Engineer: The target is a DNA repair protein from Spiroplasma: MKVIFHIDMNSFFASCHQVANPHLQGKPLVVANSSRRAVVTTANYEARQLGINSSMPLYKAKEICHHLEIVKQDFDLYVDFAQKLFDFNW

The starting antibody Fv, numbered sequentially along each chain, is: VH: DVQLQESGPGLVKPSQSLSLTCSVTGYSSSPVYEESWIRQFPGNKLEWMGYINDDGNKGFNPSLKSRFSITRDTSKNQFFLKLNSVTTEDTATYYCTRYEIYDPERVFWGQGTSVTVSS VL: DIQLTQTTSSLSASLGDRVTISCRASQDLDKPLNWYQQKPDGTVKLLIYYAKKLQSGVPSRFTASGSGRDYSLAISNLEQEDIATYFCQQDLSLPLTFGGGTKLEIK

Here is the predicted structure of the unmutated complex.
């Protein structure tokens, strides 16, 4: 039986970082770009439970959650994990 | 902590290009940063010129009309300003700065270098 | 571009006084407004970030307030070391912009 995973790109980005660094697991986490005017591109479940959403200015997200984990977008990481998911499912 | 030092010529003739170097030294815990050039004219007006970030993305003040470029050499921890076709109105003190993007309190300025554009 | 206006370009006060320096933005900023101190030798120091937050190592006699378009920096119990030019700076949108500065002198 073939298992099909539905991947939401926003949830995928956060999950890639948490798999690559298990220290981030279970913590409020956002993915952001490399700009002082940065916005949240992805918020994981824990961060969303605190009211942190995509498109929120990063400084507002930090006000909501002092312990917020912030990681930079890493498309090489995402491509690597996407390839692994493809290989696993085929 | 992070320390920045500007270097380059103090005198440039009109119509020539101005080139400056910023050397970045010291400890930094953040690989996510934005490095910029800011100049201060006689009379104290400050003008942000442009940035380069850790990804190599760039942004410019439209007032410089493509005369300005910013580049970097990460192997030397240096970044550079080039300003083409200078006039006496480009006479200023030039500062390099570094912002550690996820830590808004971590903003660093060089000491500034005076540049005069004169015949 | 977001313009920042510091209508007072020069301010003279006595030791021990309280002064307030104003900055008005051409549009609402919310929080990304900073205050810098530039000493006579040209060195620049961040005093306040996020409109109100005091940088580490800055004396508590420095305070800042404001929202929307109107911001202020207050310095109480003025000391000789407070002789400087004070700039507001916005970080909401590019190009980054500064106020014209307020030069503080102790008479």
């Amino acid at each position: 039986m073939k298992v099909i995973f539905h991947i939401d790109m926003n949830s995928f980005f956060a999950s890639c970082h948490q798999v690559a660094n298990p220290h981030l697991q279970g913590k409020p986490l956002v993915v952001a770009n490399s700009s002082r005017r940065a916005v949240v591109t992805t918020a994981n479940y824990e961060a969303r439970q605190l009211g942190i959403n995509s498109s929120m200015p990063l400084y507002k997200a930090k006000e909501i959650c002092h312990h917020l984990e912030i990681v930079k977008q890493d498309f090489d990481l995402y491509v690597d994990f996407a390839q692994k998911l493809f290989d696993f499912n085929w | 902590d992070v320390q920045l030092q500007e270097s380059g010529p103090g005198l440039v003739k009109p119509s020539q290009s101005l080139s400056l170097t910023c050397s970045v030294t010291g400890y930094s815990s953040s690989p996510v940063y934005e490095e910029s050039w800011i100049r201060q004219f006689p009379g104290n007006k400050l003008e942000w010129m442009g940035y380069i970030n850790d990804d190599g993305n760039k942004g410019f003040n439209p007032s410089l009309k493509s005369r300005f470029s910013i580049t970097r050499d990460t192997s030397k921890n240096q970044f550079f300003l080039k300003l083409n076709s200078v006039t006496t109105e480009d006479t200023a003190t030039y500062y390099c700065t570094r912002y550690e993007i996820y830590d808004p309190e971590r903003v660093f300025w060089g000491q500034g270098t005076s540049v005069t554009v004169s015949s | 571009d977001i313009q920042l206006t510091q209508t007072t370009s020069s301010l003279s006060a006595s030791l021990g006084d309280r002064v307030t320096i104003s900055c008005r933005a051409s549009q609402d900023l919310d929080k990304p407004l900073n205050w810098y101190q530039q000493k006579p030798d040209g060195t620049v120091k961040l005093l306040i970030y996020y409109a109100k937050k005091l940088q580490s190592g800055v004396p508590s006699r420095f305070t800042a307030s404001g929202s929307g378009r109107d911001y202020s920096l207050a310095i109480s119990n003025l000391e000789q070391e407070d002789i400087a030019t004070y700039f507001c700076q916005q970080d909401l949108s590019l190009p980054l912009t500064f106020g014209g500065g307020t030069k503080l002198e102790i008479k």

Analyst: All structures and binding outcomes here are predictions, with no measurements behind them.

Engineer: Take serine in place of heavy-chain Tyr33, which grazes target Ser34, and proline in place of light-chain Tyr50, which lies against target Tyr59. Does the modelled complex tighten or loosen?

Analyst: Neither, appreciably. Ser33 makes no lasting contact and light-chain Asp91 loses its salt bridge to target Arg36, but Pro50 still meets Tyr59. Neither tyrosine seems essential.

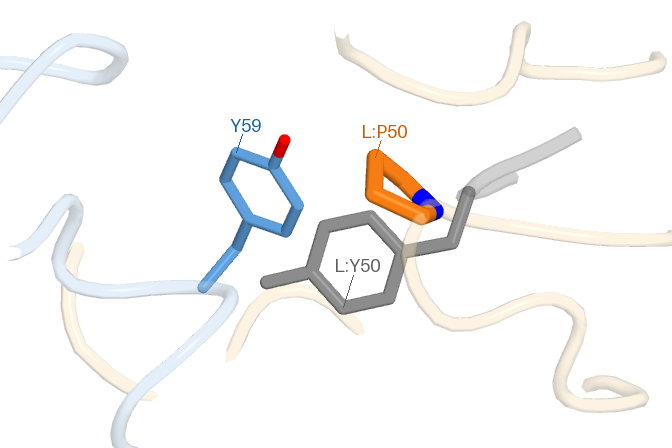
Proline in place of light-chain Tyr50 beside target Tyr59, with the old side chain gray, the new orange and the target blue. Throughout, dashed lines are the polar contacts of just the one model drawn; some don't hold up in repeat predictions, and the text doesn't count them.

Engineer: With tyrosine in place of light-chain Asp30, which pairs with target Lys60, and isoleucine in place of light-chain Leu96, which brushes target Arg37, would predicted binding remain the same?

Analyst: Yes, roughly. Tyr30 finds no stable partner and Ile96 only brushes target Arg36, so the Lys60 salt bridge appears dispensable.

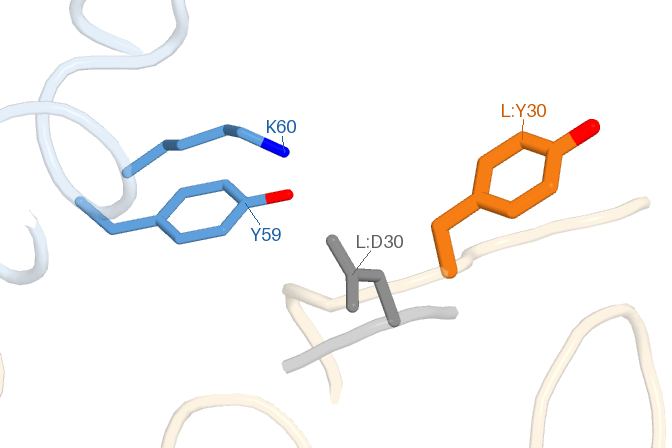
Tyrosine in place of light-chain Asp30, with target Tyr59 and Lys60.

Engineer: Heavy-chain Asp54 in CDR-H2 bonds to target Ser34 and Lys72, while Ile101 in CDR-H3 rests on the target's Ser34–Arg36 loop. Do glutamate in place of Asp54 and tyrosine in place of Ile101 sacrifice predicted strength?

Analyst: Yes, so the parent sequence stays. Glu54 keeps both bonds and Tyr101 hydrogen-bonds to the target's Ser35 backbone, but heavy-chain Tyr102 loses target Ala32. The larger side chains may displace it, though neither can be blamed alone.

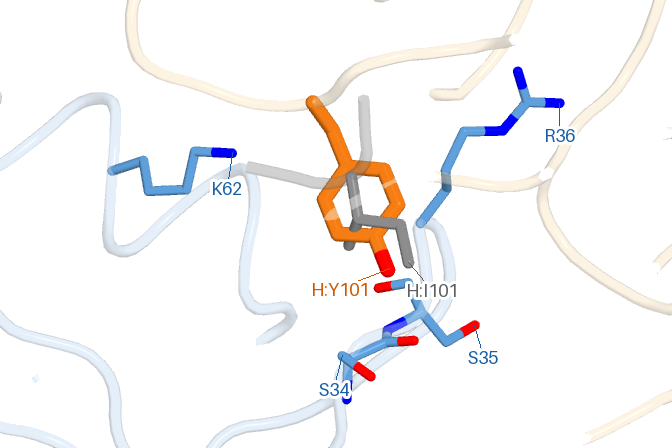
Tyrosine in place of heavy-chain Ile101, old binder overlaid on the new pose, with target Ser34, Ser35 and Arg36.

Engineer: Light-chain Lys31 in CDR-L1 touches Tyr59 and pairs with Glu63 on a target helix. Is tyrosine in place of both Lys31 and Asp30 predicted to be better, worse or the same?

Analyst: About the same. Both residues' salt bridges go, while Tyr31 stays against Tyr59. Charge pairing with this helix probably adds little.

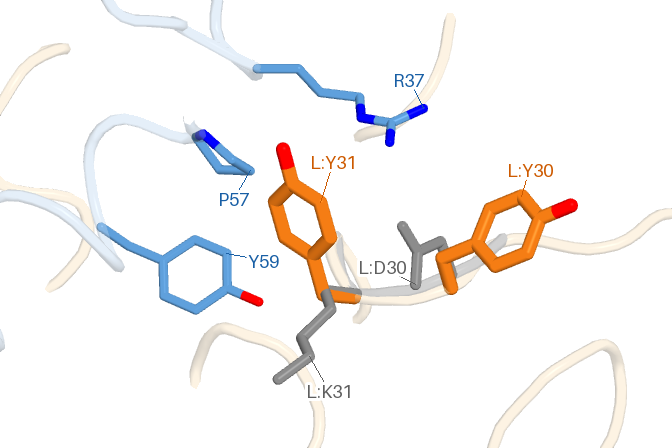
Tyrosine in place of light-chain Asp30 and Lys31, old binder overlaid on the new pose, near target Tyr59.

Engineer: Heavy-chain Tyr102 nestles against target Ala32, Leu58 and Ile70, and hydrogen-bonds with Ala32, Asn33 and Lys62. Evaluate leucine in place of Tyr102, with isoleucine in place of light-chain Tyr50, beside target Tyr59.

Analyst: A worse predicted binder, so it is dropped. Ile50 still meets Tyr59, but Leu102 retains only Ile70. Leucine likely fills this hydrophobic patch less well than a ring.

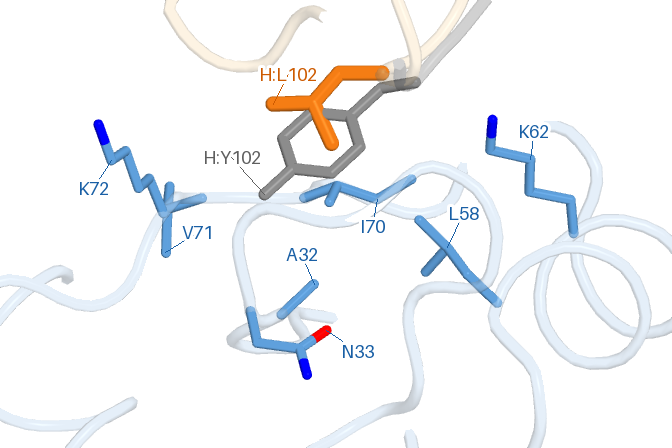
Leucine in place of heavy-chain Tyr102, with target Ala32, Leu58 and Ile70.

Engineer: Take tyrosine in place of heavy-chain Asp55, which pairs with target Lys72, and phenylalanine in place of heavy-chain Tyr99, which leans on target Arg36. Tighter or looser in the model?

Analyst: Looser, so the parent sequence stands. Phe99 keeps its contact, while Tyr55 merely rests against Lys72. The lost salt bridge is the likelier cause.

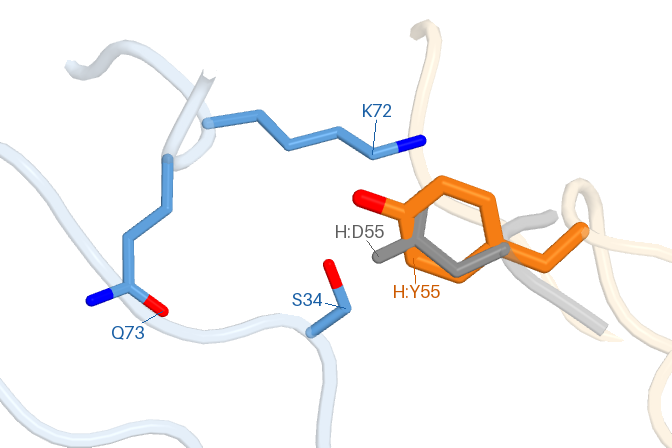
Tyrosine in place of heavy-chain Asp55, beside target Lys72.

Engineer: In CDR-L3, Leu92 grazes target Arg37 and Leu94 lies against it. With lysine in place of Leu92 and aspartate in place of Leu94, would predicted binding hold level?

Analyst: No, it increases, and this variant becomes the parent sequence. Asp94 forms a salt bridge with Arg37, and Lys92 and light-chain Asp91 gain backbone hydrogen bonds to it. Polar partners plausibly suit arginine better than leucines do, though the mutations share the credit.

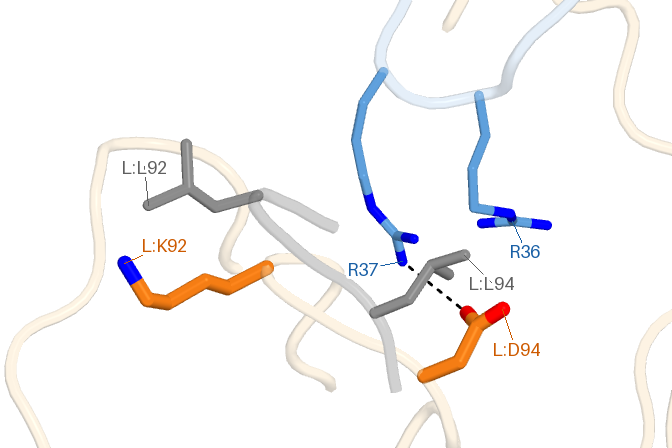
Lysine in place of light-chain Leu92 and aspartate in place of Leu94, with target Arg36 and Arg37.

Engineer: Heavy-chain Ile101 now touches just target Ser35, and heavy-chain Val107 has no lasting contact. Do tyrosine in place of Ile101 and aspartate in place of Val107 cost predicted strength?

Analyst: No, strength improves, and both join the parent sequence. Tyr101 spans target Ser34, Ser35 and Arg36, perhaps outweighing lost heavy-chain contacts with Ser34 and Lys62. Asp107 has no stable partner, so contacts don't explain its role. Tyr101 also featured in a weaker variant, so context may matter.

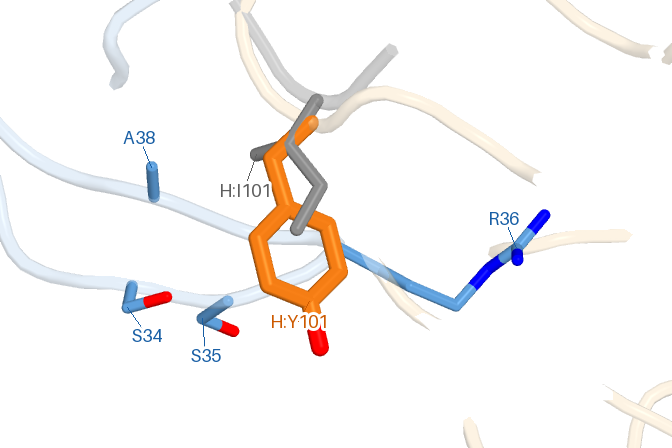
Tyrosine in place of heavy-chain Ile101, with target Ser34, Ser35 and Arg36.

Engineer: Consider tyrosine in place of both heavy-chain Asp54, bonded to target Ser34 and Lys72, and light-chain Lys92, bonded to target Arg37. Better, worse or the same in the prediction?

Analyst: Far worse, and it is discarded. The antibody sits differently, with Tyr54 skimming target Pro57, Tyr59 and Lys60, and Tyr92 against target Ser34. The lost polar contacts may have anchored its orientation.

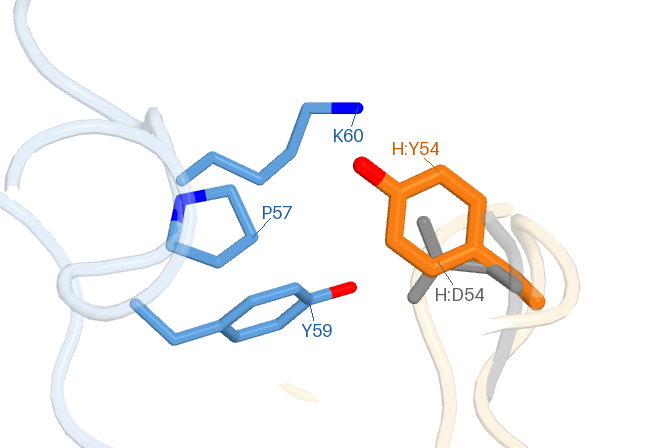
Tyrosine in place of heavy-chain Asp54, old binder overlaid on the new pose, with target Pro57, Tyr59 and Lys60.

Engineer: Evaluate valine in place of heavy-chain Tyr99, against target Arg36, with phenylalanine in place of heavy-chain Tyr102, in the hydrophobic patch.

Analyst: Predicted to be about equivalent, so the parent sequence is retained. Val99 hardly reaches Arg36. Phe102 loses the hydrogen bonds to target Ala32 and Asn33 but still fills the patch, suggesting the ring matters more than the hydroxyl.

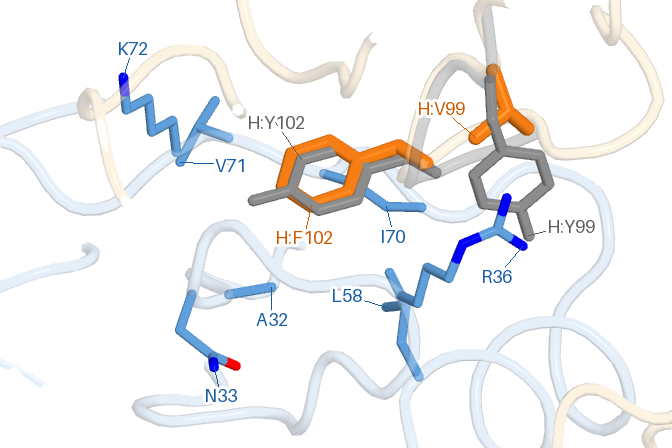
Phenylalanine in place of heavy-chain Tyr102 and valine in place of Tyr99, with target Ala32, Arg36, Leu58 and Ile70.

Engineer: Take phenylalanine in place of heavy-chain Tyr101, on the target's Ser34–Arg36 loop, and glutamate in place of light-chain Asp91, which pairs with target Arg36 and Arg37. Does the modelled complex tighten or loosen?

Analyst: It loosens greatly, so neither is kept. Phe101 leaves the loop, Glu91 pairs only with Arg36, and light-chain Lys92 releases Arg37. Even conservative mutations seem able to upset this fit, though either could be responsible.

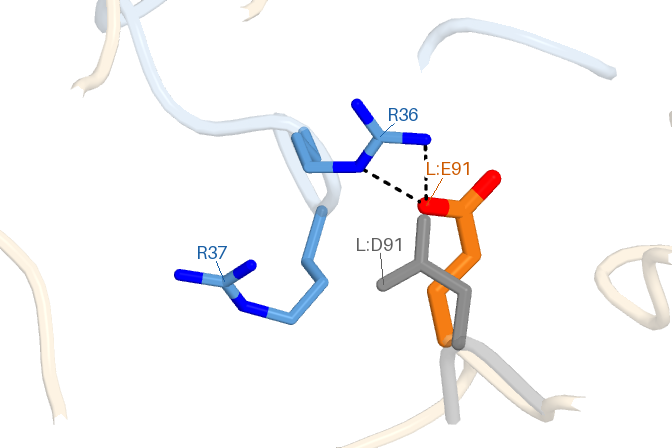
Glutamate in place of light-chain Asp91, with target Arg36 and Arg37.

Engineer: With lysine in place of heavy-chain Asp55, partner of target Lys72, and serine in place of light-chain Asp30, now hydrogen-bonded to target Tyr59, would predicted binding be unchanged?

Analyst: No, it falls sharply, and the parent sequence stays. In an altered pose, Lys55 grazes target Glu69 and Ser30 has no lasting contact. Repulsion from Lys72 is plausible, as Asp30 was replaceable earlier.

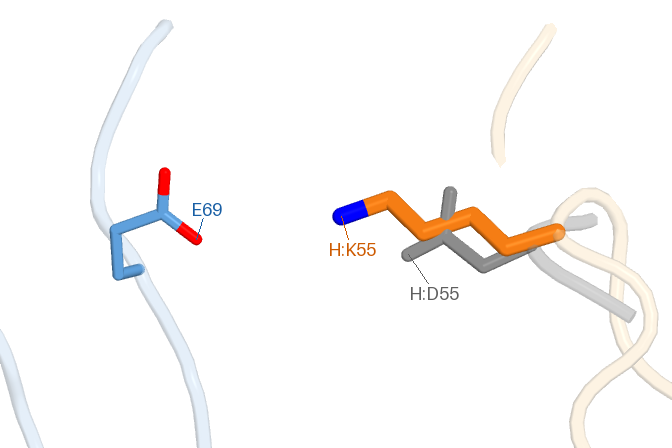
Lysine in place of heavy-chain Asp55, old binder overlaid on the new pose, with target Glu69.

Engineer: Do asparagine in place of heavy-chain Pro31, which brushes target Lys72, and glutamate in place of heavy-chain Tyr101, on the Ser34–Arg36 loop, sacrifice predicted strength?

Analyst: Yes, heavily, so both are dropped. Asn31 gains a backbone hydrogen bond with Lys72, but Glu101 moves to target Leu58, and heavy-chain Tyr102 loses contacts with target Ala32, Asn33 and Lys62. CDR-H3 probably becomes unseated.

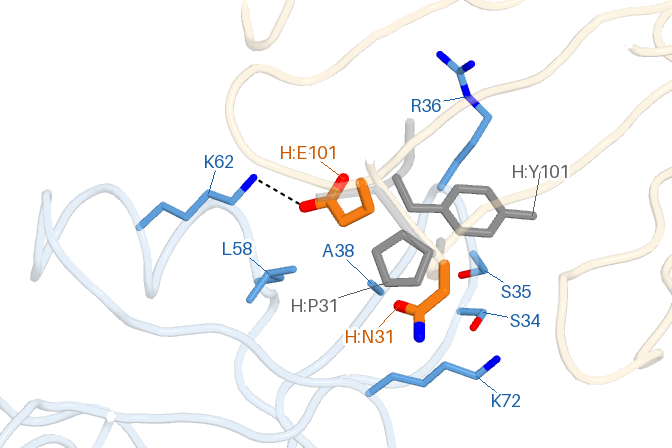
Glutamate in place of heavy-chain Tyr101 and asparagine in place of Pro31, with target Ser34, Arg36, Leu58 and Lys72.

Engineer: How does the prediction compare for asparagine in place of heavy-chain Asp55 and tryptophan in place of light-chain Asp94, which pair with target Lys72 and Arg37 respectively?

Analyst: Far worse, and it is set aside. The antibody cannot be placed reliably, so new contacts are unknown. Removing both negative charges is a plausible cause.

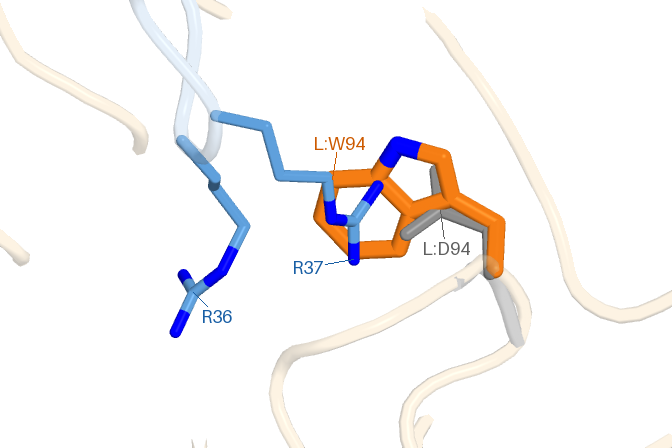
Tryptophan in place of light-chain Asp94, overlaid on the parent sequence's pose, with target Arg36 and Arg37.

Engineer: Evaluate asparagine in place of heavy-chain Tyr101, on the target loop, with aspartate in place of heavy-chain Tyr102, in the hydrophobic patch.

Analyst: A far worse predicted binder. Both retain only backbone hydrogen bonding with target Lys62, and CDR-L3 loses its backbone bonds to target Arg37. Small polar side chains presumably cannot cover these surfaces.

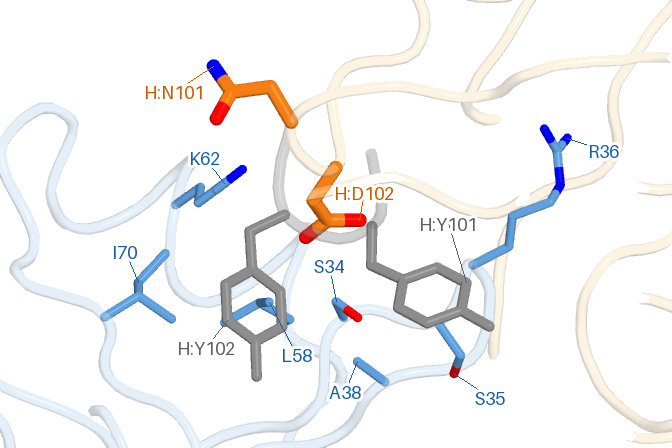
Asparagine in place of heavy-chain Tyr101 and aspartate in place of Tyr102, with target Ser34, Arg36, Leu58, Lys62 and Ile70.

Engineer: Which design is best overall?

Analyst: The parent sequence carrying light-chain Lys92 and Asp94 and heavy-chain Tyr101 and Asp107. It has a confidently modelled interface and is predicted to bind far better than the start: VH: DVQLQESGPGLVKPSQSLSLTCSVTGYSSSPVYEESWIRQFPGNKLEWMGYINDDGNKGFNPSLKSRFSITRDTSKNQFFLKLNSVTTEDTATYYCTRYEYYDPERDFWGQGTSVTVSS VL: DIQLTQTTSSLSASLGDRVTISCRASQDLDKPLNWYQQKPDGTVKLLIYYAKKLQSGVPSRFTASGSGRDYSLAISNLEQEDIATYFCQQDKSDPLTFGGGTKLEIK

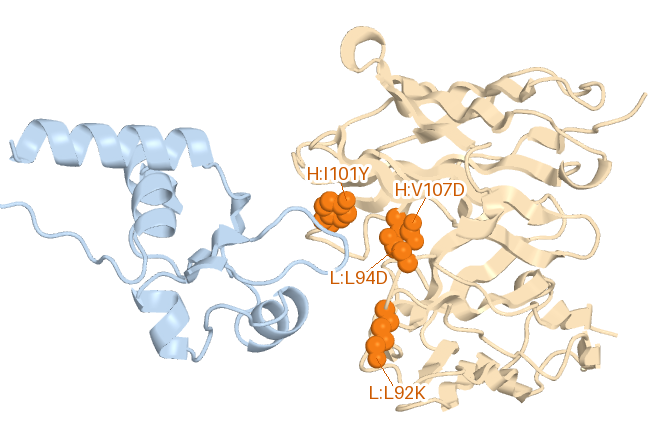
The final complex, target pale blue and binder pale orange, with side chains that differ from the start as orange spheres.

Engineer: What does this target want from a binder?

Analyst: The predictions favor aspartates facing its basic residues: heavy-chain 54 and 55 at Lys72, and light-chain 91 and 94 at Arg36 and Arg37, with light-chain Lys92 bonding to Arg37 through backbone. They favor an aromatic ring at heavy-chain 102 against target Ala32, Leu58 and Ile70 and, in this final setting, tyrosine at heavy-chain 101 along the Ser34–Arg36 loop. Light-chain 30, 31 and 50 and heavy-chain 99 look more forgiving.

They disfavor removing or reversing those key negative charges, lengthening Asp54 or Asp91 to glutamate, and replacing the rings at 101 and 102 with smaller or charged side chains. Because the mutations come in pairs, each single-position lesson remains an inference.